Scientist: The target is an ester cyclase from unclassified Acidobacteriota, possibly a single domain of it: MSEANKRTIRFVREQAMRRGMLDKLDGLYTDDYVYHGIPMLGDLRGPTAFKELARGFIDAVSEFQETVEDQIAEGDKVATRISGRGKHTGTLMGAAPTGEVLKWSAIGITRFVNGRIAEEWVEFDGLSLLQLLGVVPHMT

The starting minibinder is: MSKLLQYAMSLAILVGSNIDPEEVVAVARRLARDLSDEEKDELIYLLRQANRANPGSGYSPVYEALIREIERQR

Modelled complex:
């Protein structure tokens, strides 16, 4: 169970979260899936809303790719640490394309029901991303 | 609409980052400049949601300043 759940998340992050590959998410999520990646809206509900959020990031970043760096599992939950990179070629987070290489990292917790992703909590360093995008000045 | 969600995400991240509120308002001013009135209303709605998601945080005055700036541009 936990090894299969880890493999599902690795597949999502390393294979499905790429340009033209988002249909590979189909069938991996529960219909009542909830995403808690950003606290301001409460939550995103359903796999379709999550897929559209992901598409917005992927379309703005050429050669978008993520790597699973570490995973820890207990019960129905998997914690995953990822790193990502790509080139800023579209409008992202309010920033016009800069052509710069973006690098990011995140930690998420994923809860599974019968081998499907039911709920996720994601944290990332948003300020560093906005500084890299030029939305606010770097604080060197 | 992914654009307005991303704008609201940017502003909420900045509110929570303890940077000078005037800098956060300046970002809101830039992001709202080319939005339609309907898009401004949607961004205001999203910022109100973000404010409610953090009760007791002390961030409400900053969110209110962002909303006033966006409303000023209508």
């Amino acid at each position: 169970m936990s090894e299969a759940n880890k493999r599902t998340i690795r597949f999502v992050r390393e294979q499905a979260m790429r340009r033209g590959m988002l249909d590979k998410l189909d069938g991996l999520y529960t219909d009542d899936y909830v995403y808690h990646g950003i606290p301001m809206l409460g939550d995103l509900r359903g796999p379709t809303a999550f897929k559209e959020l992901a598409r917005g990031f992927i379309d703005a970043v050429s050669e978008f790719q993520e790597t699973v760096e570490d995973q820890i599992a207990e019960g129905d939950k998997v914690a995953t640490r990822i790193s990502g990179r790509g080139k800023h070629t579209g409008t992202l987070m309010g920033a016009a394309p800069t052509g710069e290489v973006l690098k990011w990292s995140a930690i998420g917790i994923t809860r599974f029901v019968n081998g499907r992703i039911a709920e996720e909590w994601v944290e990332f360093d948003g300020l560093s991303l906005l500084q890299l995008l030029g939305v606010v000045p770097h604080m060197t | 609409m992914s654009k307005l969600l991303q704008y609201a995400m940017s502003l909420a991240i900045l509110v929570g980052s303890n940077i000078d509120p005037e800098e956060v308002v300046a970002v809101a001013r830039r992001l709202a400049r080319d939005l339609s009135d309907e898009e401004k209303d949607e961004l205001i709605y999203l910022l109100r949601q973000a404010n409610r998601a953090n009760p007791g945080s002390g961030y409400s005055p900053v969110y209110e300043a962002l909303i006033r700036e966006i409303e000023r541009q209508r």

Every structure and binding effect here is a computed prediction, not a measurement.

Judge the variant with isoleucine 19 to valine and leucine 31 to phenylalanine: does predicted binding drop?

Colleague: No, it climbs, so this becomes the reference. Binder residue 31 still rests on target Gly94, while loop residue 19 goes from grazing target Val136 to grazing Leu127. Such similar contacts don't explain the gain.

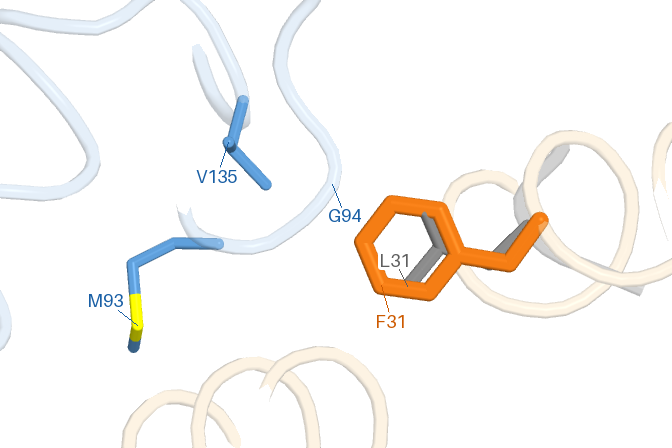
Leucine 31 to phenylalanine near target Met93, Gly94 and Val135, with the old side chain gray, the new one orange and the target blue. Each close-up shows one of several predicted models, with close polar atoms joined by dashes; some don't hold up in repeat predictions, and the text doesn't count them.

Scientist: Does glutamine 6 to aspartate, with phenylalanine 31 to tryptophan, leucine 46 to glycine and tyrosine 59 to methionine, retain, exceed or fall short of the reference?

Colleague: It falls far short in predicted binding. In the binder's first helix, the shorter Asp6 loses glutamine's hydrogen bond to the target's Met93 backbone and its contact with Phe57. Binder residue 59 leaves target Met40. Trp31 adds a hydrogen bond to target Gly94, apparently without compensating.

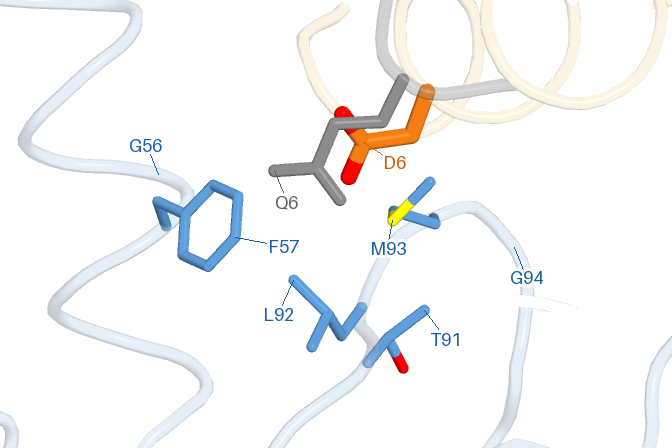
Glutamine 6 to aspartate near target Phe57 and Met93.

Scientist: If the binder carried leucine 5 to valine, glutamine 6 to histidine, glycine 16 to aspartate and alanine 50 to leucine, would binding strengthen?

Colleague: No, it is predicted to weaken sharply. Binder His6 lies against target Gly56 and Phe57 without the Met93 hydrogen bond, and the smaller Val5 loses target Ile38. These losses may outweigh the packing that Asp16 and Leu50 gain on target Met40.

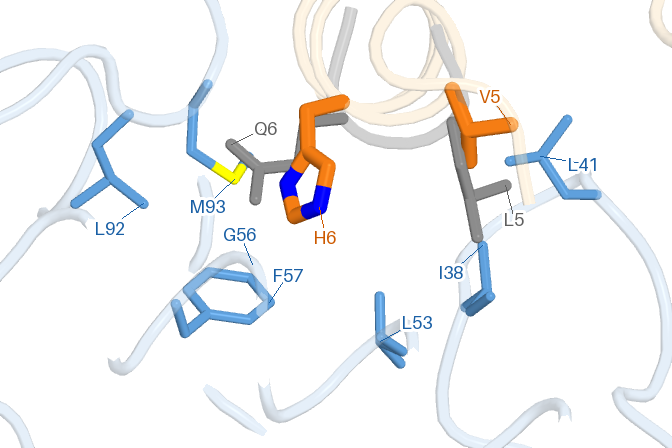
Glutamine 6 to histidine and leucine 5 to valine near target Ile38, Phe57 and Met93.

Scientist: Is alanine 12 to lysine with leucine 14 to valine likely to gain or lose affinity?

Colleague: Likely to lose a great deal. Binder Lys12 adds target Pro39 to its Met40 contact, but brings a charge to a nonpolar patch. Val14 keeps target Val136 yet no longer reaches Leu130. Either could be costly.

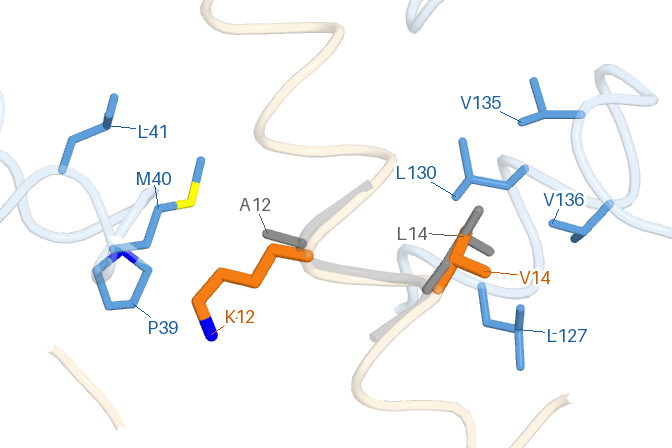
Leucine 14 to valine and alanine 12 to lysine near target Pro39, Met40, Leu130 and Val136.

Scientist: How does glutamine 6 to tryptophan with isoleucine 13 to tyrosine stack up against the reference?

Colleague: Far behind on predicted binding. Binder Trp6 hydrogen-bonds to the backbone of target Leu53 instead of Met93. Tyr13 gains target Met93 and Phe124 but loses Leu130, and binder Met9 comes off Met93. The large rings may disrupt a snug fit.

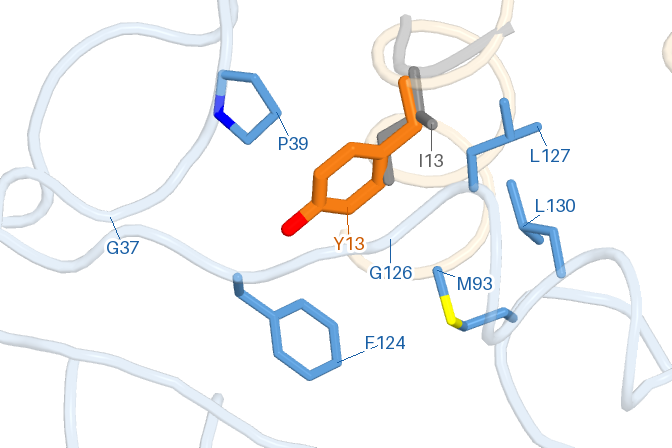
Isoleucine 13 to tyrosine near target Met93, Phe124 and Leu130.

Scientist: Is binding gained or reduced with methionine 9 to tyrosine and valine 19 to leucine?

Colleague: Reduced, in the prediction. Binder Tyr9 adds target Phe57, Phe124 and a hydrogen bond to the Gly37 backbone, while Leu19 still only brushes target Leu127. However, binder Leu5 and Ile13 lose target Ile38 and Pro39, respectively, so the ring may displace its neighbours.

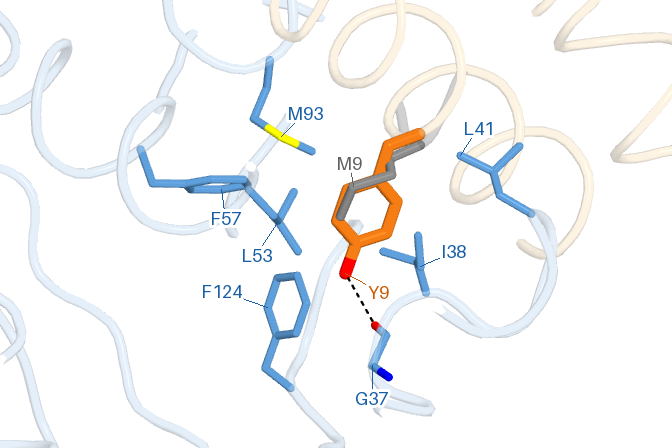
Methionine 9 to tyrosine near target Gly37, Phe57 and Phe124.

Scientist: With glycine 16 to arginine and tyrosine 63 to phenylalanine, does binding drop?

Colleague: No, predicted binding climbs, and this is the new reference. Both binder positions go from skimming target Met40 to packing against it. Arginine's long hydrocarbon stem and a ring without its hydroxyl plausibly suit that greasy side chain, though their shares can't be separated.

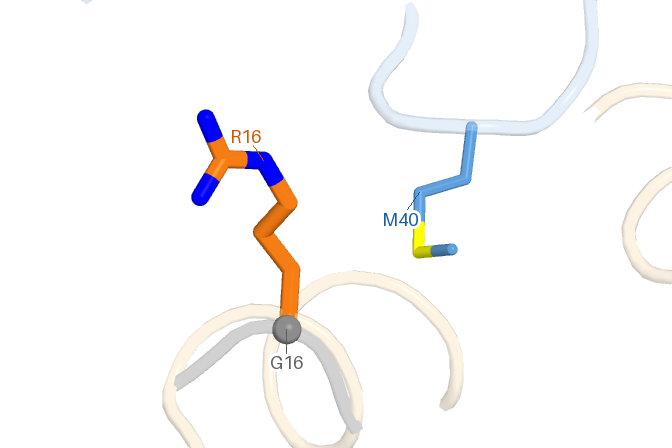
Glycine 16 to arginine beside target Met40.

Scientist: Does leucine 5 to phenylalanine, with tyrosine 7 to proline, serine 17 to asparagine and glutamate 23 to leucine, retain, exceed or fall short of that binding?

Colleague: It exceeds it in the prediction and becomes the reference. Binder Phe5 settles on target Ile38 and Leu41, which leucine only grazed. Leu23, in the second helix, covers target Val136, Pro137 and Met139, where glutamate hardly reached Pro137. Pro7 loosens from target Gly94, and Asn17 keeps target Leu127. Better nonpolar coverage is a plausible cause. In this design, binder Arg16 also forms a salt bridge with target Glu123.

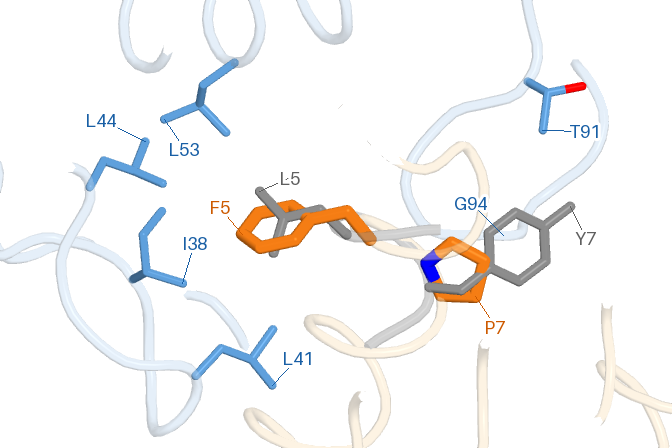
Leucine 5 to phenylalanine and tyrosine 7 to proline near target Ile38, Leu41 and Gly94.

Scientist: Would glutamine 6 to valine with asparagine 54 to leucine strengthen binding?

Colleague: No, predicted binding is far weaker, with no reliable placement on the target. Binder Gln6 and loop residue Asn54 hydrogen-bond to the backbones of target Met93 and Met40, respectively. Nonpolar side chains cannot make such bonds, which may explain the loss.

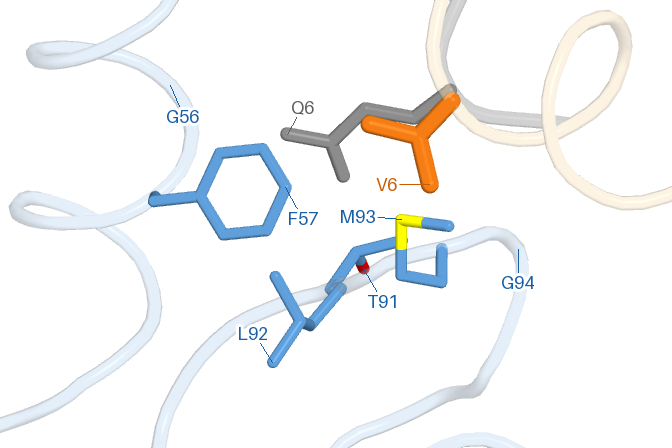
Glutamine 6 to valine, laid onto the reference's pose near target Phe57 and Met93.

Scientist: Assess leucine 14 to phenylalanine with leucine 23 to methionine: is affinity gained or lost?

Colleague: Likely lost, heavily, and the binding position becomes uncertain. The binder's Leu14 sits against target Leu130 and Val136, and its Leu23 against the Val136 loop. Both replacements are hydrophobic too, so shape may matter, but there are no trustworthy new contacts to check.

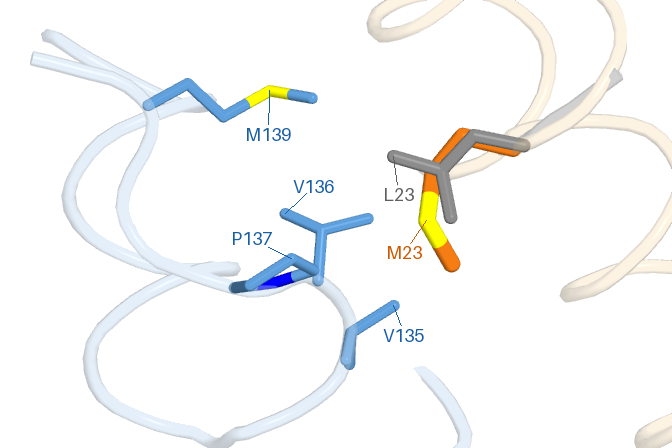
Leucine 23 to methionine, laid onto the reference's pose near target Val136, Pro137 and Met139.

Scientist: How does phenylalanine 5 to tryptophan, with leucine 14 to tyrosine, arginine 16 to glutamate and leucine 23 to serine, compare?

Colleague: Far behind in modelled binding. Binder Trp5 moves from target Ile38 and Leu41 to Leu53 and Phe57. Tyr14 trades target Leu130 for Pro137, and Ser23 loses hold of the Val136 loop. Glu16 gives up the salt bridge, and its charge may repel target Glu123.

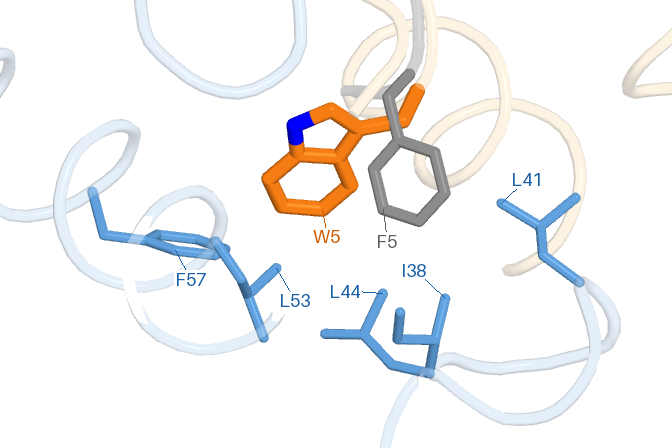
Phenylalanine 5 to tryptophan near target Ile38, Leu41, Leu53 and Phe57.

Scientist: Is binding gained or reduced with glutamine 6 to glutamate and methionine 9 to leucine?

Colleague: Neither; predicted binding is about unchanged, and the reference stays. Binder Glu6, similar in length to glutamine, retains a modelled hydrogen bond to the target's Met93 backbone. Leu9 loses target Phe57 but keeps Pro39, Leu41 and Met93. Preserving side-chain size may be what makes the pair tolerable.

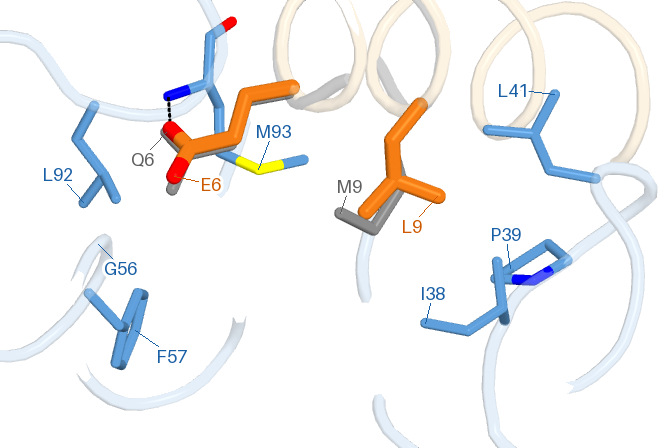
Methionine 9 to leucine and glutamine 6 to glutamate near target Leu41, Phe57 and Met93.

Scientist: Judge arginine 16 to alanine, leucine 23 to aspartate, arginine 30 to lysine and phenylalanine 63 to tyrosine together: does binding drop?

Colleague: Yes, it is predicted to drop. None of these binder residues keeps a stable contact. Positions 16 and 63 leave target Met40, the Glu123 salt bridge goes, and Lys30 lacks arginine's hydrogen bond to the target's Val135 backbone. Charged Asp23 seems poorly suited to the nonpolar loop that leucine covers.

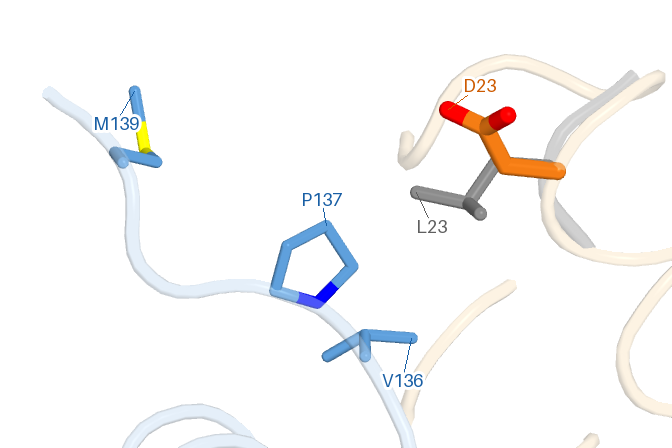
Leucine 23 to aspartate near target Val136, Pro137 and Met139.

Scientist: Determine whether isoleucine 13 to methionine with phenylalanine 63 to arginine retains, exceeds or falls short of the reference.

Colleague: It falls far short in predicted binding, without a dependable arrangement of the complex. Binder Ile13 fits against target Pro39, Gly126 and Leu130, and Phe63 against target Met40. A more flexible chain at the former or a charge at the latter could spoil that packing.

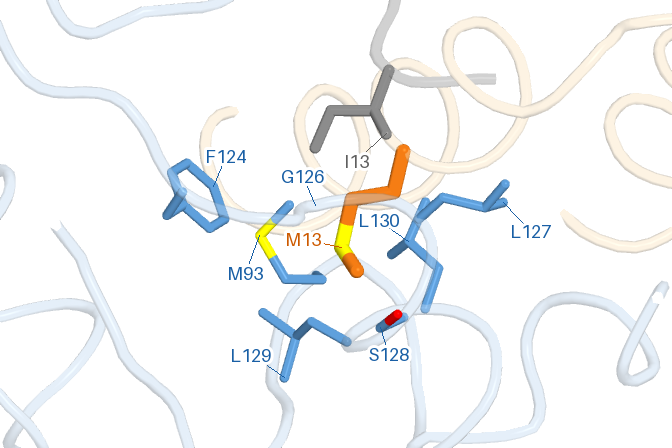
Isoleucine 13 to methionine, laid onto the reference's pose near target Gly126 and Leu130.

Scientist: With serine 10 to threonine and isoleucine 13 to serine, would binding get stronger?

Colleague: No, it is expected to weaken greatly, and where the binder sits is unclear. Binder Ser10 hydrogen-bonds to the target's Met93 backbone beside Leu130, where threonine's extra methyl might crowd. Serine at 13 would remove most of isoleucine's hydrophobic bulk.

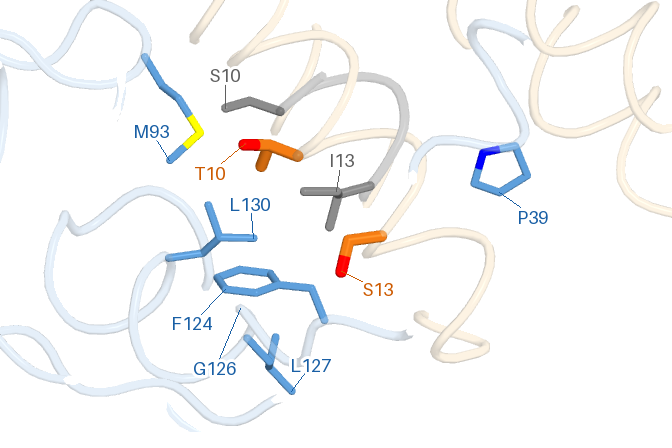
Isoleucine 13 to serine and serine 10 to threonine near target Pro39, Met93 and Leu130.

Scientist: Is phenylalanine 5 to lysine, with phenylalanine 31 to glutamate, alanine 50 to valine and tyrosine 59 to lysine, likely to gain or lose affinity?

Colleague: Likely to lose a lot, with no credible docking predicted. Charges replace the binder rings covering target Ile38, Leu41, Gly94, Val135 and Met40, probably a poor match for those nonpolar surfaces. Val50 also adds bulk where alanine meets target Met40 and Leu41.

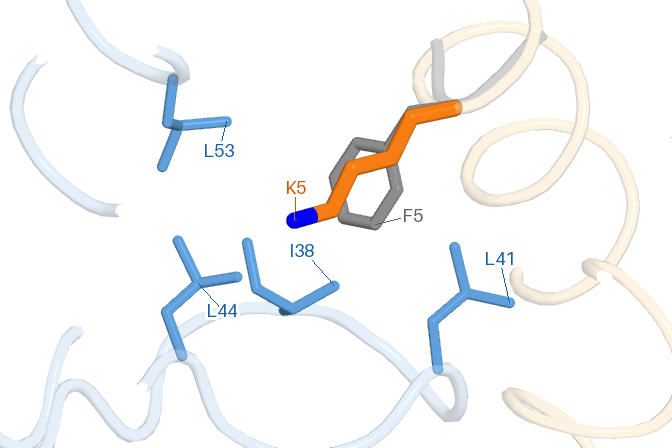
Phenylalanine 5 to lysine, laid onto the reference's pose near target Ile38 and Leu41.

Scientist: Which design is best overall?

Colleague: The reference, which carries forward the substitutions giving Phe5, Pro7, Arg16, Asn17, Val19, Leu23, Phe31 and Phe63. It is predicted to bind far better than the start, with a confidently modelled interface: MSKLFQPAMSLAILVRNNVDPELVVAVARRFARDLSDEEKDELIYLLRQANRANPGSGYSPVFEALIREIERQR

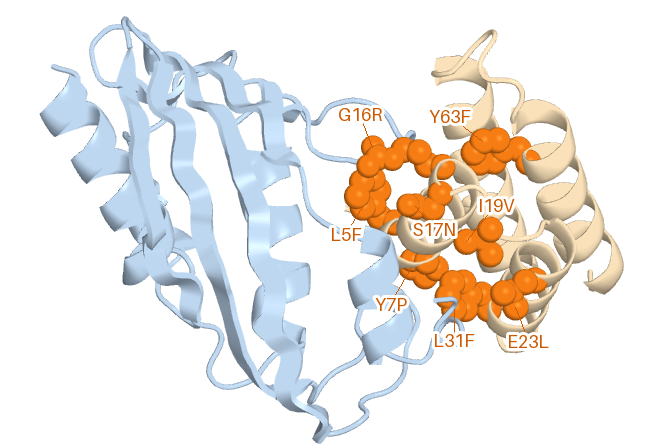
The final complex, with the target pale blue, the binder pale orange and side chains that differ from the start as orange spheres.

Scientist: What does this target want from a binder?

Colleague: The predictions favor closely fitted hydrophobic packing, although substitutions come in groups, so individual preferences are inferences. On the binder's first helix, that means Phe5 against target Ile38 and Leu41, methionine or leucine at 9, small Ala12, and Ile13 and Leu14 against target Leu130. Binder Leu23, Val27 and Phe31 cover the target's Val135 to Met139 stretch, while Ala50, Tyr59 and Phe63 surround target Met40.

They also favor well-placed polar groups: glutamine or glutamate at binder position 6 and Ser10 for the target's Met93 backbone, Asn54 for that of Met40, Arg30 for that of Val135, and Arg16 near target Glu123. They argue against removing those bonds, putting charges in place of hydrophobic anchors, reshaping binder Ile13 or Leu14, and adding large rings at 6 or 9, even when these make extra contacts.